# Shaping a two-helix minibinder for an AraC family regulator

The target is an AraC family transcriptional regulator, or possibly one domain of it, from an unclassified Chitinophaga: MQHFLPYYTILPPFARKMADRVATSLTSFPIRLSAPGLHYIDRLLNCTYTGSLRSMYIDARIMDTMTEVLSIAEGSAKREIQLTDEETSRILQIRKLLGENLHKHYRIKDLSRMVYINEYKLKRGFQQVVGASIFDYQLNRRMQEAQMHLSNTEMSLEEIAEATGYQYLSSFISAFRHHFGLTPSVFRKQWRR

The starting binder has 63 residues: SEADRYKSLIRSVFSPVIKLVKRVGKERGNTENVEEIVDHIEKIRDRQLKLLSEIFKKLEKKS

Backbone model:
């Protein structure tokens, strides 16, 4: 039985773009069946029919499972934000700006204005394009920069905190310890041996 | 190409189903039926990939 062939081969051009988003969703996120969806897999595993009836039953339950997987993937694709090529380019500009100016504090409102992308779309788009939130991206880059300063310079912890965008030394120490598992002072002492 | 994109989509639909059948079968201690069911799913997938290839060959000749 040619169960999926008509679904694929007669799709109009705009539906091909939608099918591409579904494929991206299937490869980007784990598929989790609902309790009713798991019912179909249980029926597959516990089938007691034999011969041609078994084959028919298994095919039907496979189709039921496939429909559920496609439905979940289609729902996930709808949750993904639509970005033009221009919008993607502008989000990458924000990534570059943040990476090159670690000492600066940017409000999401200001970033949104710079690239003409509303705050919701910018947050969602940045997560989608970069693979991390704006906050997490900045944090990771700031911690990498702090590590470099601790290893390669004589900068005080206060100077490093300021250079990496921390107003308070205590906030820097807390973030560094959370990220690396040890304090900046301990890290420098171990590294300089 | 367009053909490779649609083949990738077919594989991406069948792969999670195979993984789920294997996982649930292992959890339920029903590994005997898993191999048969996965083989059945794979045969359906391979038939769909073959038919897709034939359709794209026809489209190439018409263009």
């Amino acid at each position: 039985m040619q169960h999926f062939l008509p679904y694929y081969t007669i799709l109009p051009p705009f539906a091909r773009k939608m099918a591409d988003r579904v494929a991206t969703s299937l490869t980007s996120f784990p598929i989790r069946l609902s309790a009713p969806g798991l019912h179909y897999i249980d029926r597959l595993l516990n089938c007691t029919y034999t011969g041609s009836l078994r084959s028919m039953y298994i095919d039907a339950r496979i189709m039921d499972t496939m429909t559920e997987v496609l439905s979940i993937a289609e729902g996930s694709a709808k949750r993904e934000i639509q970005l033009t090529d221009e919008e993607t380019s502008r989000i990458l500009q924000i990534r570059k700006l943040l990476g090159e100016n670690l000492h600066k504090h940017y409000r999401i409102k200001d970033l949104s204005r710079m690239v003409y992308i509303n705050e919701y779309k910018l947050k969602r788009g940045f997560q989608q394009v970069v693979g991390a939130s704006i906050f997490d991206y900045q944090l990771n880059r700031r911690m990498q920069e702090a590590q470099m300063h601790l290893s390669n310079t004589e900068m005080s912890l206060e100077e490093i905190a300021e250079a990496t965008g921390y107003q308070y030394l205590s906030s820097f120490i807390s973030a560094f310890r959370h990220h690396f598992g040890l304090t900046p002072s301990v890290f420098r002492k171990q590294w300089r041996r | 190409s367009e053909a490779d994109r649609y083949k990738s989509l077919i594989r991406s639909v069948f792969s999670p189903v195979i993984k789920l059948v294997k996982r649930v079968g292992k959890e339920r201690g029903n590994t005997e039926n898993v191999e048969e069911i996965v083989d059945h799913i794979e045969k359906i997938r391979d038939r769909q990939l073959k038919l897709l290839s034939e359709i794209f060959k026809k489209l190439e000749k018409k263009s």

The binder's first helix runs past the target's Ala19, Ala23, Leu26 and Met66, and its second crosses the target's Leu44, Leu45, Ile58 and Ile62. Charged target residues, including Asp20, Asp42, Arg54 and Asp59, border this hydrophobic surface.

All structures and outcomes here are computed, with no binding measured. Each round edits the incumbent, the best design so far. Residues belong to the binder unless assigned to the target.

## Round 1: L51A and I55Y

Leu51 and Ile55, late in the second helix, both rest against the target's Leu5. The double edit is thought to leave the binder far better able to bind, and it becomes the incumbent. Ala51 has no lasting contact and Tyr55 only grazes the target's Phe4, but Leu9, Ser12 and Phe14 gain packing on the target's Leu11, Ala23 and Ile10, respectively. The benefit may come from a better fit along the first helix.

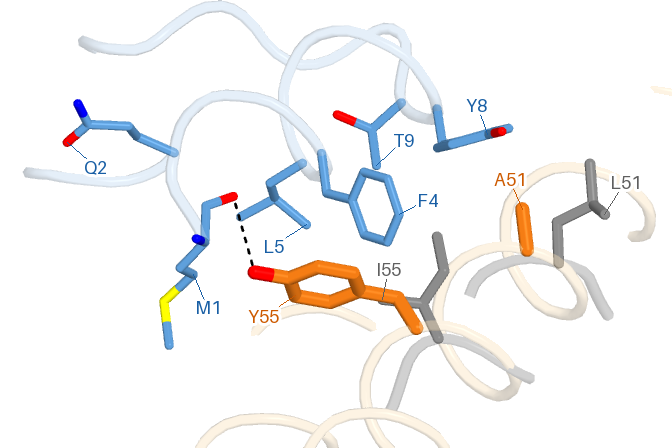
L51A and I55Y near the target's Phe4 and Leu5, with old side chains gray, new ones orange and target residues blue. Throughout, dashed lines are the polar contacts of just the one model drawn; some don't hold up in repeat predictions, and the text doesn't count them.

## Round 2: V13L

Val13, in the first helix, sits among the target's Leu26, Met66 and Leu70. Carrying V13L, the binder forms a weaker predicted interaction than the incumbent. Leucine trades the target's Leu26 for Phe4, while Leu9 loses the target's Leu11 and Val22. The longer side chain probably disturbs how the helix sits.

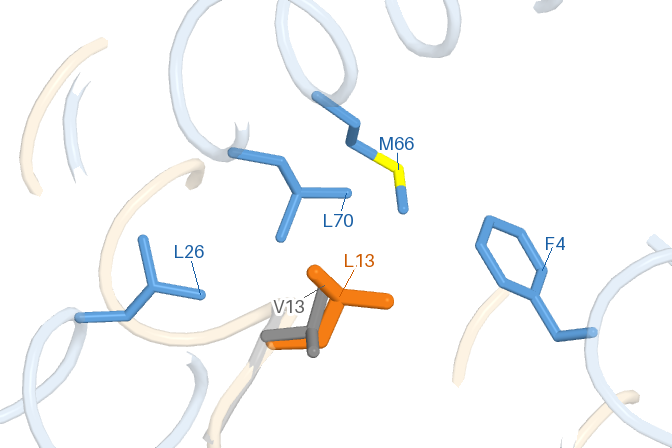
V13L with the target's Phe4, Leu26, Met66 and Leu70, the old binder overlaid on the new pose.

## Round 3: P16L, V21W, N33D and Y55W

Pro16 brushes the target's Leu26 and Ile31, Val21 its Ile41 and Leu44, and Tyr55 its Phe4. Asn33 hydrogen-bonds to the target's Arg54 and Leu45 backbone. The variant is expected to lose much affinity, and no reliable pose emerges. Tryptophan may crowd position 21, and aspartate cannot donate asparagine's hydrogen bond, but neither effect is isolated.

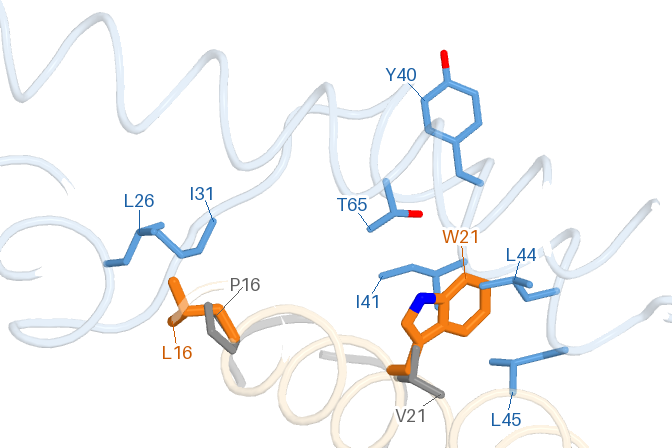
P16L and V21W overlaid on the incumbent's pose, near the target's Leu26, Ile31, Ile41 and Leu44.

## Round 4: N33Q and H40L

Asn33 bonds to the target's Leu45 backbone and Arg54, while His40 lies against its Ser55 and Ile58 and hydrogen-bonds to its Asp59. These second-helix edits are predicted to leave the binder far less able to bind. Its placement becomes uncertain, perhaps because glutamine shifts one polar anchor while leucine removes another.

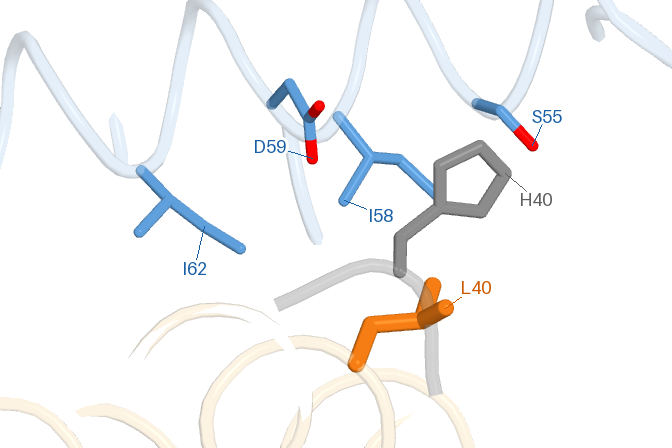
H40L beside the target's Ser55, Ile58 and Asp59.

## Round 5: L9V

Leu9 reaches from the first helix to the target's Leu11, Ala15, Ala19, Val22 and Ala23. With L9V, the modelled interaction is weaker than the incumbent's. Valine retains only the target's Ala19, and Phe14 and Gln48 lose the target's Ile10. This pocket seems to need leucine's reach as well as its hydrophobicity.

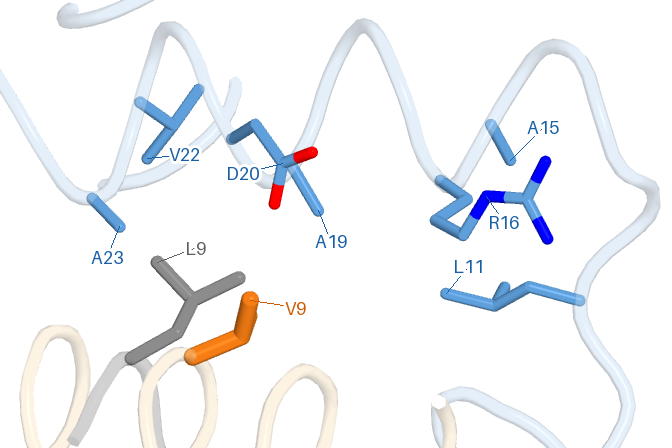
L9V among the target's Leu11, Ala19, Val22 and Ala23.

## Round 6: V17Y and I41V

Val17 meets the target's Thr65 and Met66, and Ile41, on the other helix, its Ile62. The variant is predicted to lose a great deal of affinity. No dependable pose remains; tyrosine may overfill one central site, or valine underfill the other.

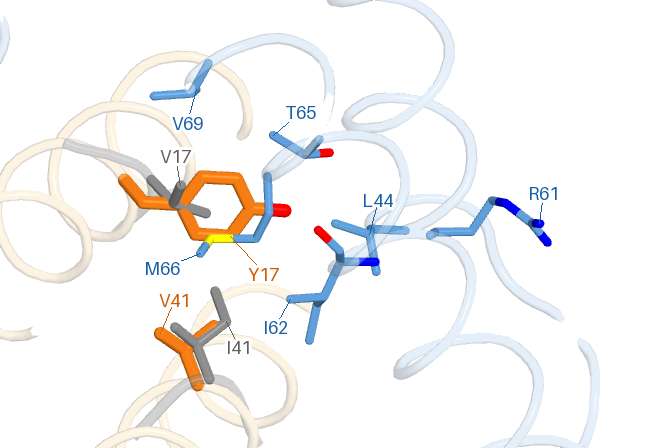
V17Y and I41V overlaid on the incumbent's pose, near the target's Ile62, Thr65 and Met66.

## Round 7: R28W and A51S

Arg28 ends the first helix with a salt bridge to the target's Asp42; Ala51 has no regular partner. The pair is thought to leave the binder much less able to bind. The complex cannot be placed confidently, plausibly because a bulky neutral ring replaces the charge, although Ser51 may contribute.

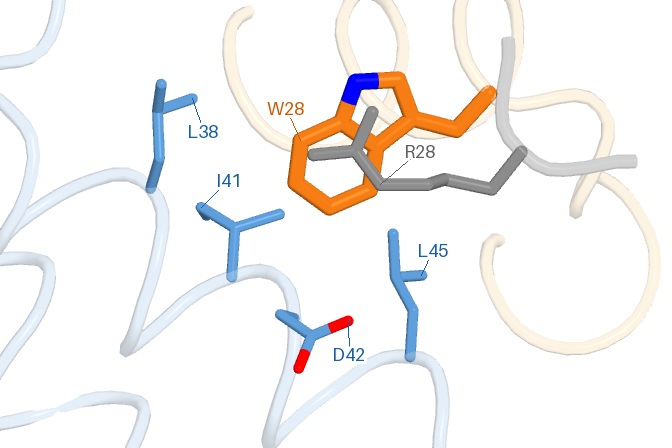
R28W near the target's Asp42 and Leu45.

## Round 8: V21L

Val21, in the first helix, lightly touches the target's Ile41 and Leu44. Carrying V21L, the binder forms a far weaker computed interaction, with no trustworthy pose. Such sparse contacts do not explain the loss. Valine may fit a tight space where both helices meet the target.

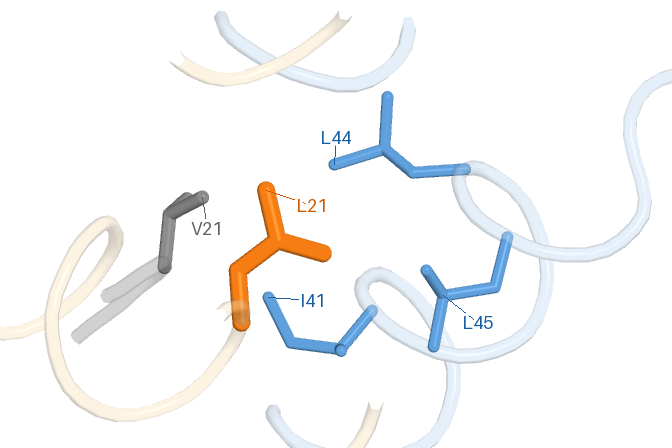
V21L beside the target's Ile41, Leu44 and Leu45.

## Round 9: G25A and I37S

Gly25 skims the target's Leu45, and Ile37 covers its Leu44 and Leu45. Predicted affinity falls sharply. Ala25 now packs against the target's Leu45, Ser37 keeps only its Leu44, and Leu9 and Phe14 lose contacts. Serine probably covers this greasy patch poorly, though the added methyl at 25 could also displace the binder.

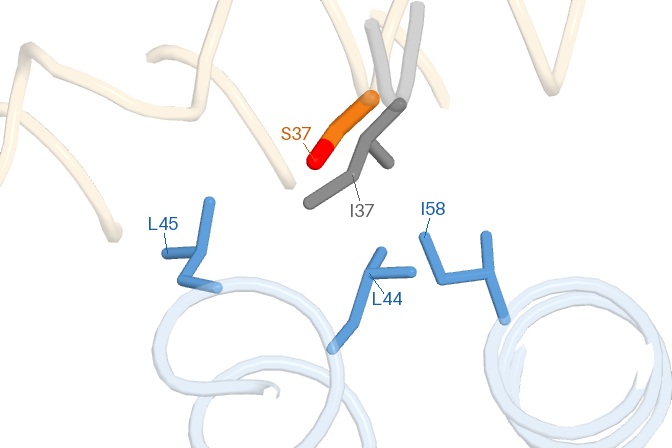
I37S with the target's Leu44, Leu45 and Ile58.

## Round 10: V24N and N30Y

Val24 rests on the target's Ile41 and Leu45; Asn30, in the connecting loop, hydrogen-bonds to the target's Leu45 backbone and Asn46. The edits are expected to leave the binder less able to bind. Both new residues lose the target's Leu45, although Asn24 keeps its Ile41 and Tyr30 its Asn46. A looser hold on that leucine is a likely cause.

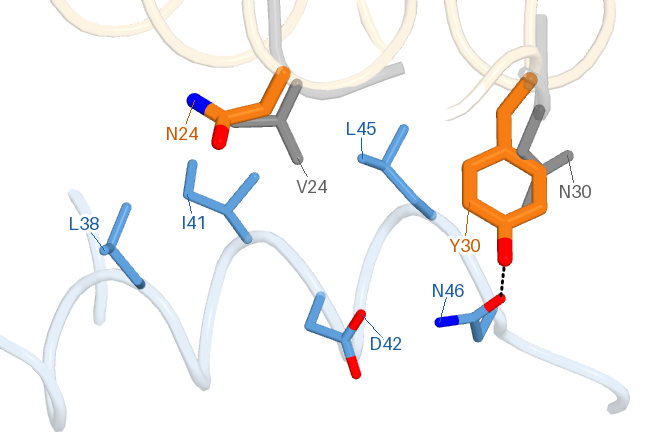
V24N and N30Y near the target's Ile41, Leu45 and Asn46.

## Round 11: R28Q and K58R

Arg28 pairs with the target's Asp42, and Lys58, near the binder's end, grazes the target's Phe4. With both edits, the predicted interaction is weaker than the incumbent's. Gln28 hydrogen-bonds to the target's Asp42 and Asn46, while Arg58 finds no stable partner. Neutral hydrogen bonds may be an incomplete substitute for the salt bridge.

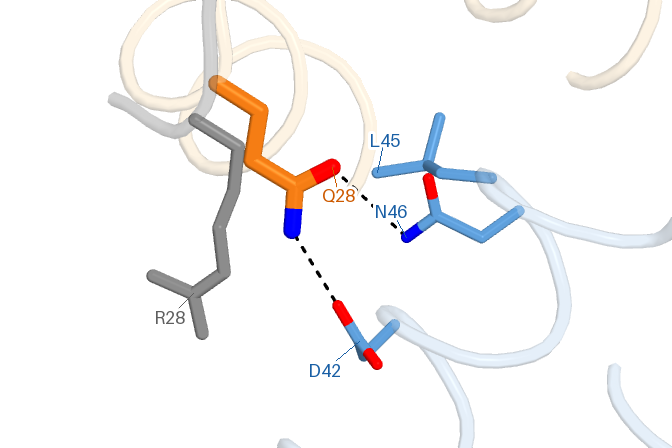
R28Q with the target's Asp42 and Asn46, the old binder overlaid on the new pose.

## Round 12: I44F

Ile44, midway along the second helix, contacts the target's Ile62. The I44F variant is expected to gain affinity and becomes the incumbent. The ring spans the target's Asp59, Ile62 and Met63, and Arg47 gains a salt bridge to that aspartate. Ile37 shifts from the target's Leu45 to Ile58. Phenylalanine appears to fill room that isoleucine leaves unused.

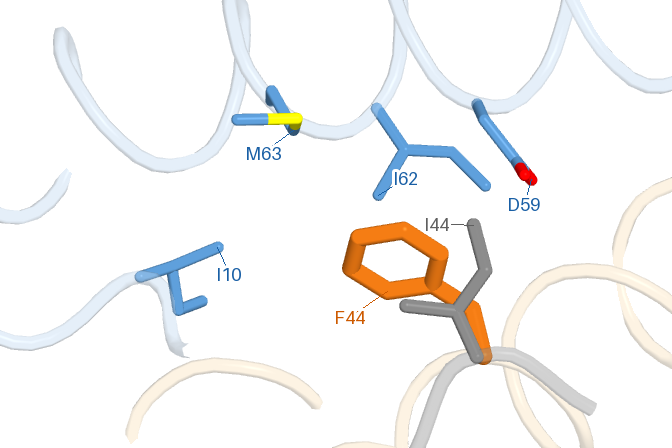
I44F against the target's Asp59, Ile62 and Met63.

## Round 13: L9K and F44Q

Leu9 now nests among the target's Leu11, Phe14, Val22 and Ala23, while Phe44 covers its Asp59, Ile62 and Met63. These edits are thought to leave the binder far less able to bind. No convincing pose survives, probably because burying charged or polar groups in largely nonpolar sites is costly.

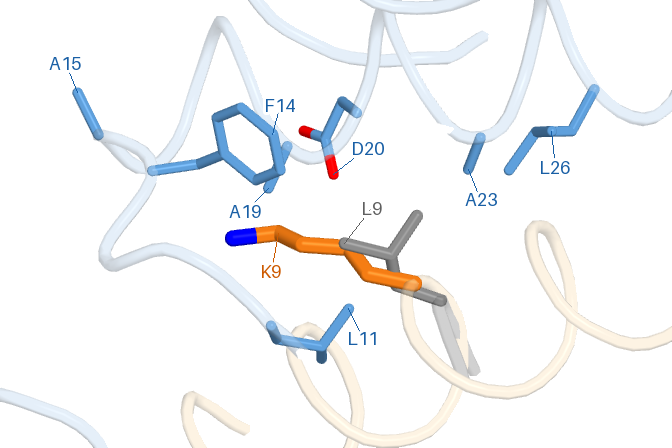
L9K overlaid on the incumbent's pose, near the target's Leu11, Phe14 and Ala23.

## Round 14: I10L, R11I, R23E and K26A

In the first helix, Ile10 contacts the target's Leu11, Arg23 brushes its Leu38, and Arg11 and Lys26 have no lasting partners. Carrying these edits, the binder forms a stronger predicted interaction and becomes the incumbent. Leu10 reaches the target's Ile10 as well as Leu11, and Pro16 gains the target's Val69. The other new residues make no steady contact. Better packing or reduced positive charge could each help.

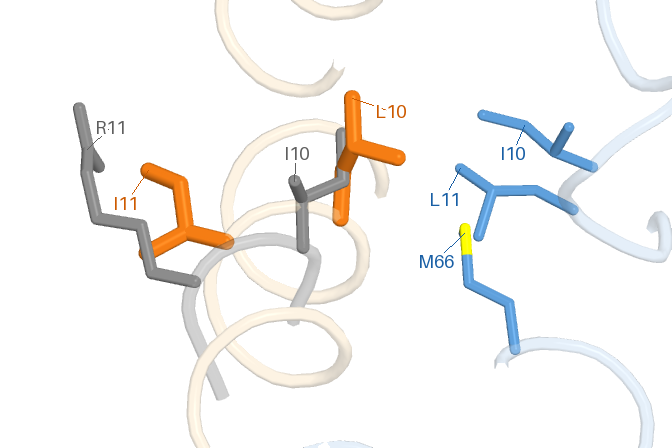
I10L and R11I near the target's Ile10, Leu11 and Met66.

## Round 15: V21A, I41A, R47P and Q48N

Val21 skims the target's Ile41, Leu44 and Leu45. Ile41 contacts the target's Ile62, Arg47 pairs with its Asp59, and Gln48 has no steady partner. The variant is predicted to lose much affinity and lacks a reliable pose. The alanines may leave cavities, while proline removes a salt bridge and probably distorts the second helix.

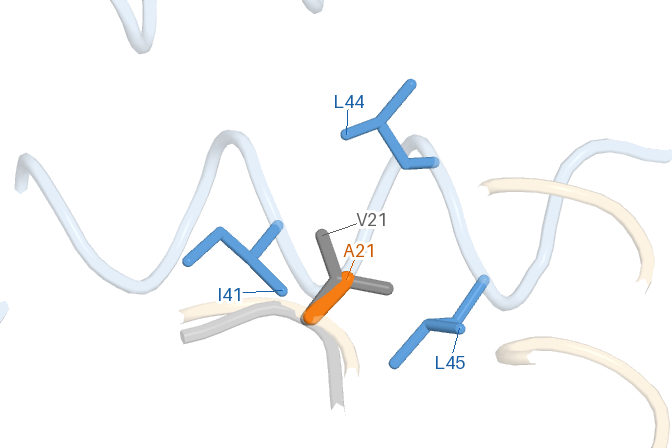
V21A overlaid on the incumbent's pose, beside the target's Ile41, Leu44 and Leu45.

## Round 16: Y6V, F14V, L20M and E36W

Tyr6, Phe14 and Leu20 contact the target's Leu11, Met66 and Leu33, respectively, and Glu36 pairs with its Arg54. The edits are expected to leave the binder far less able to bind. Val6 moves to the target's Tyr8, Val14 keeps its partner, Met20 adds the target's Ile41, and Trp36 merely packs against the arginine. Losing a salt bridge and the aromatic bulk at 6 and 14 may outweigh the new packing.

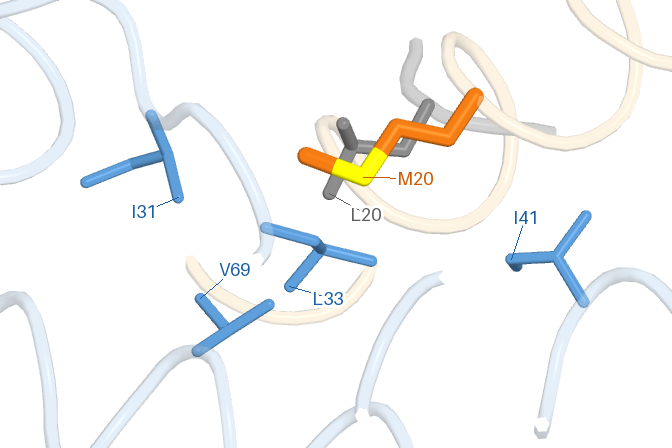
L20M among the target's Ile31, Leu33, Ile41 and Val69.

## Round 17: V24S and H40M

Val24 covers the target's Ile41 and Leu45; His40 meets its Ser55 and Ile58 and bonds to its Asp59. With these edits, the computed interaction is weaker than the incumbent's. Ser24 hardly reaches its partners, Met40 keeps only the target's Ile58, and Asn30 loses its bond to the target's backbone. Each edit seems to put the wrong polarity at its site.

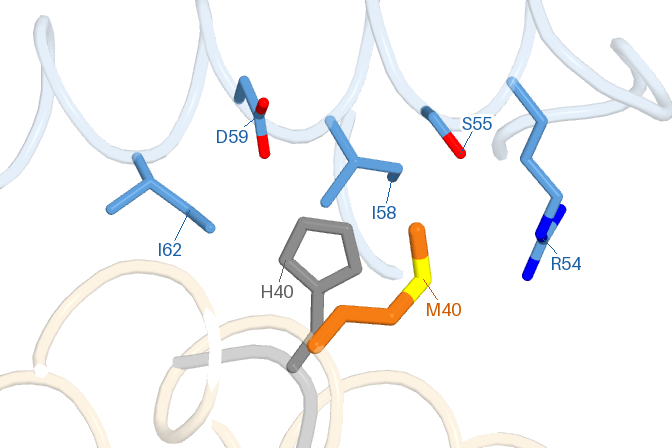
H40M near the target's Ser55, Ile58 and Asp59.

## Round 18: N30P, V34S, Y55K and K58R

Asn30 bonds to the target's Leu45 backbone, Val34 brushes that leucine, Tyr55 rests on the target's His3, and Lys58 has no steady partner. Expected affinity drops greatly. Pro30 loses the bond, Lys55 moves to the target's Tyr8, and contacts at 34 and 58 stay minimal. Proline may also reshape the loop, but its share is uncertain.

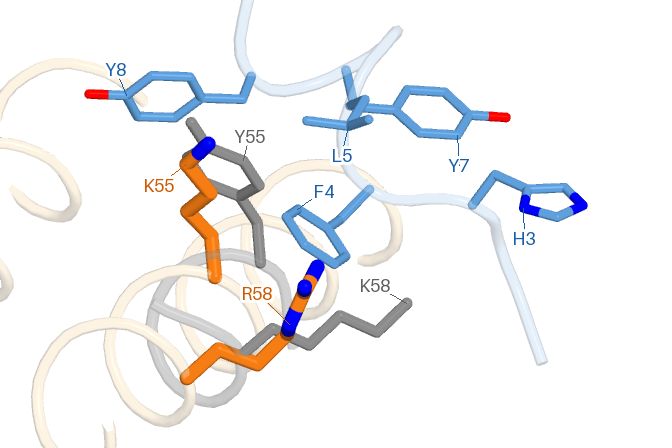
Y55K and K58R near the target's His3, Phe4 and Tyr8.

## What the target wants

The best design carries I10L, R11I, R23E, K26A, I44F, L51A and I55Y. It has a confidently modelled interface and is predicted to bind far better than the start.

Its sequence is: SEADRYKSLLISVFSPVIKLVKEVGAERGNTENVEEIVDHIEKFRDRQLKALSEYFKKLEKKS

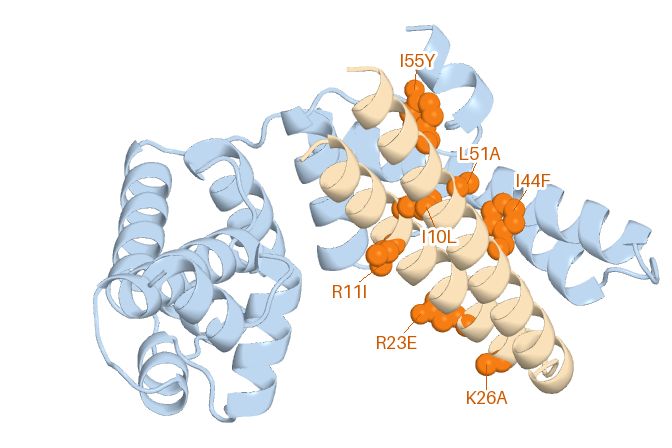
The final complex, with the target pale blue, the binder pale orange and changed side chains as orange spheres.

The predictions favor hydrophobic side chains of closely matched size. Single edits give the clearest evidence: leucine over valine at binder position 9, valine over leucine at 13 and 21, and phenylalanine over isoleucine at 44. Combined edits support Leu10, Val17, Val24, Ile37 and Ile41 along the same face, and Ala51 together with Tyr55.

Around this core, the predictions favor keeping polar partners: Arg28 for the target's Asp42, Glu36 for its Arg54, His40 and Arg47 for its Asp59, and Asn30 and Asn33 for its Leu45 backbone. These preferences are less certain, since each position changes only alongside others. The changes to avoid are polar groups in the hydrophobic sites, nonpolar replacements for these anchors, new prolines in the loop or second helix, and extra bulk at 21, however light its contacts look.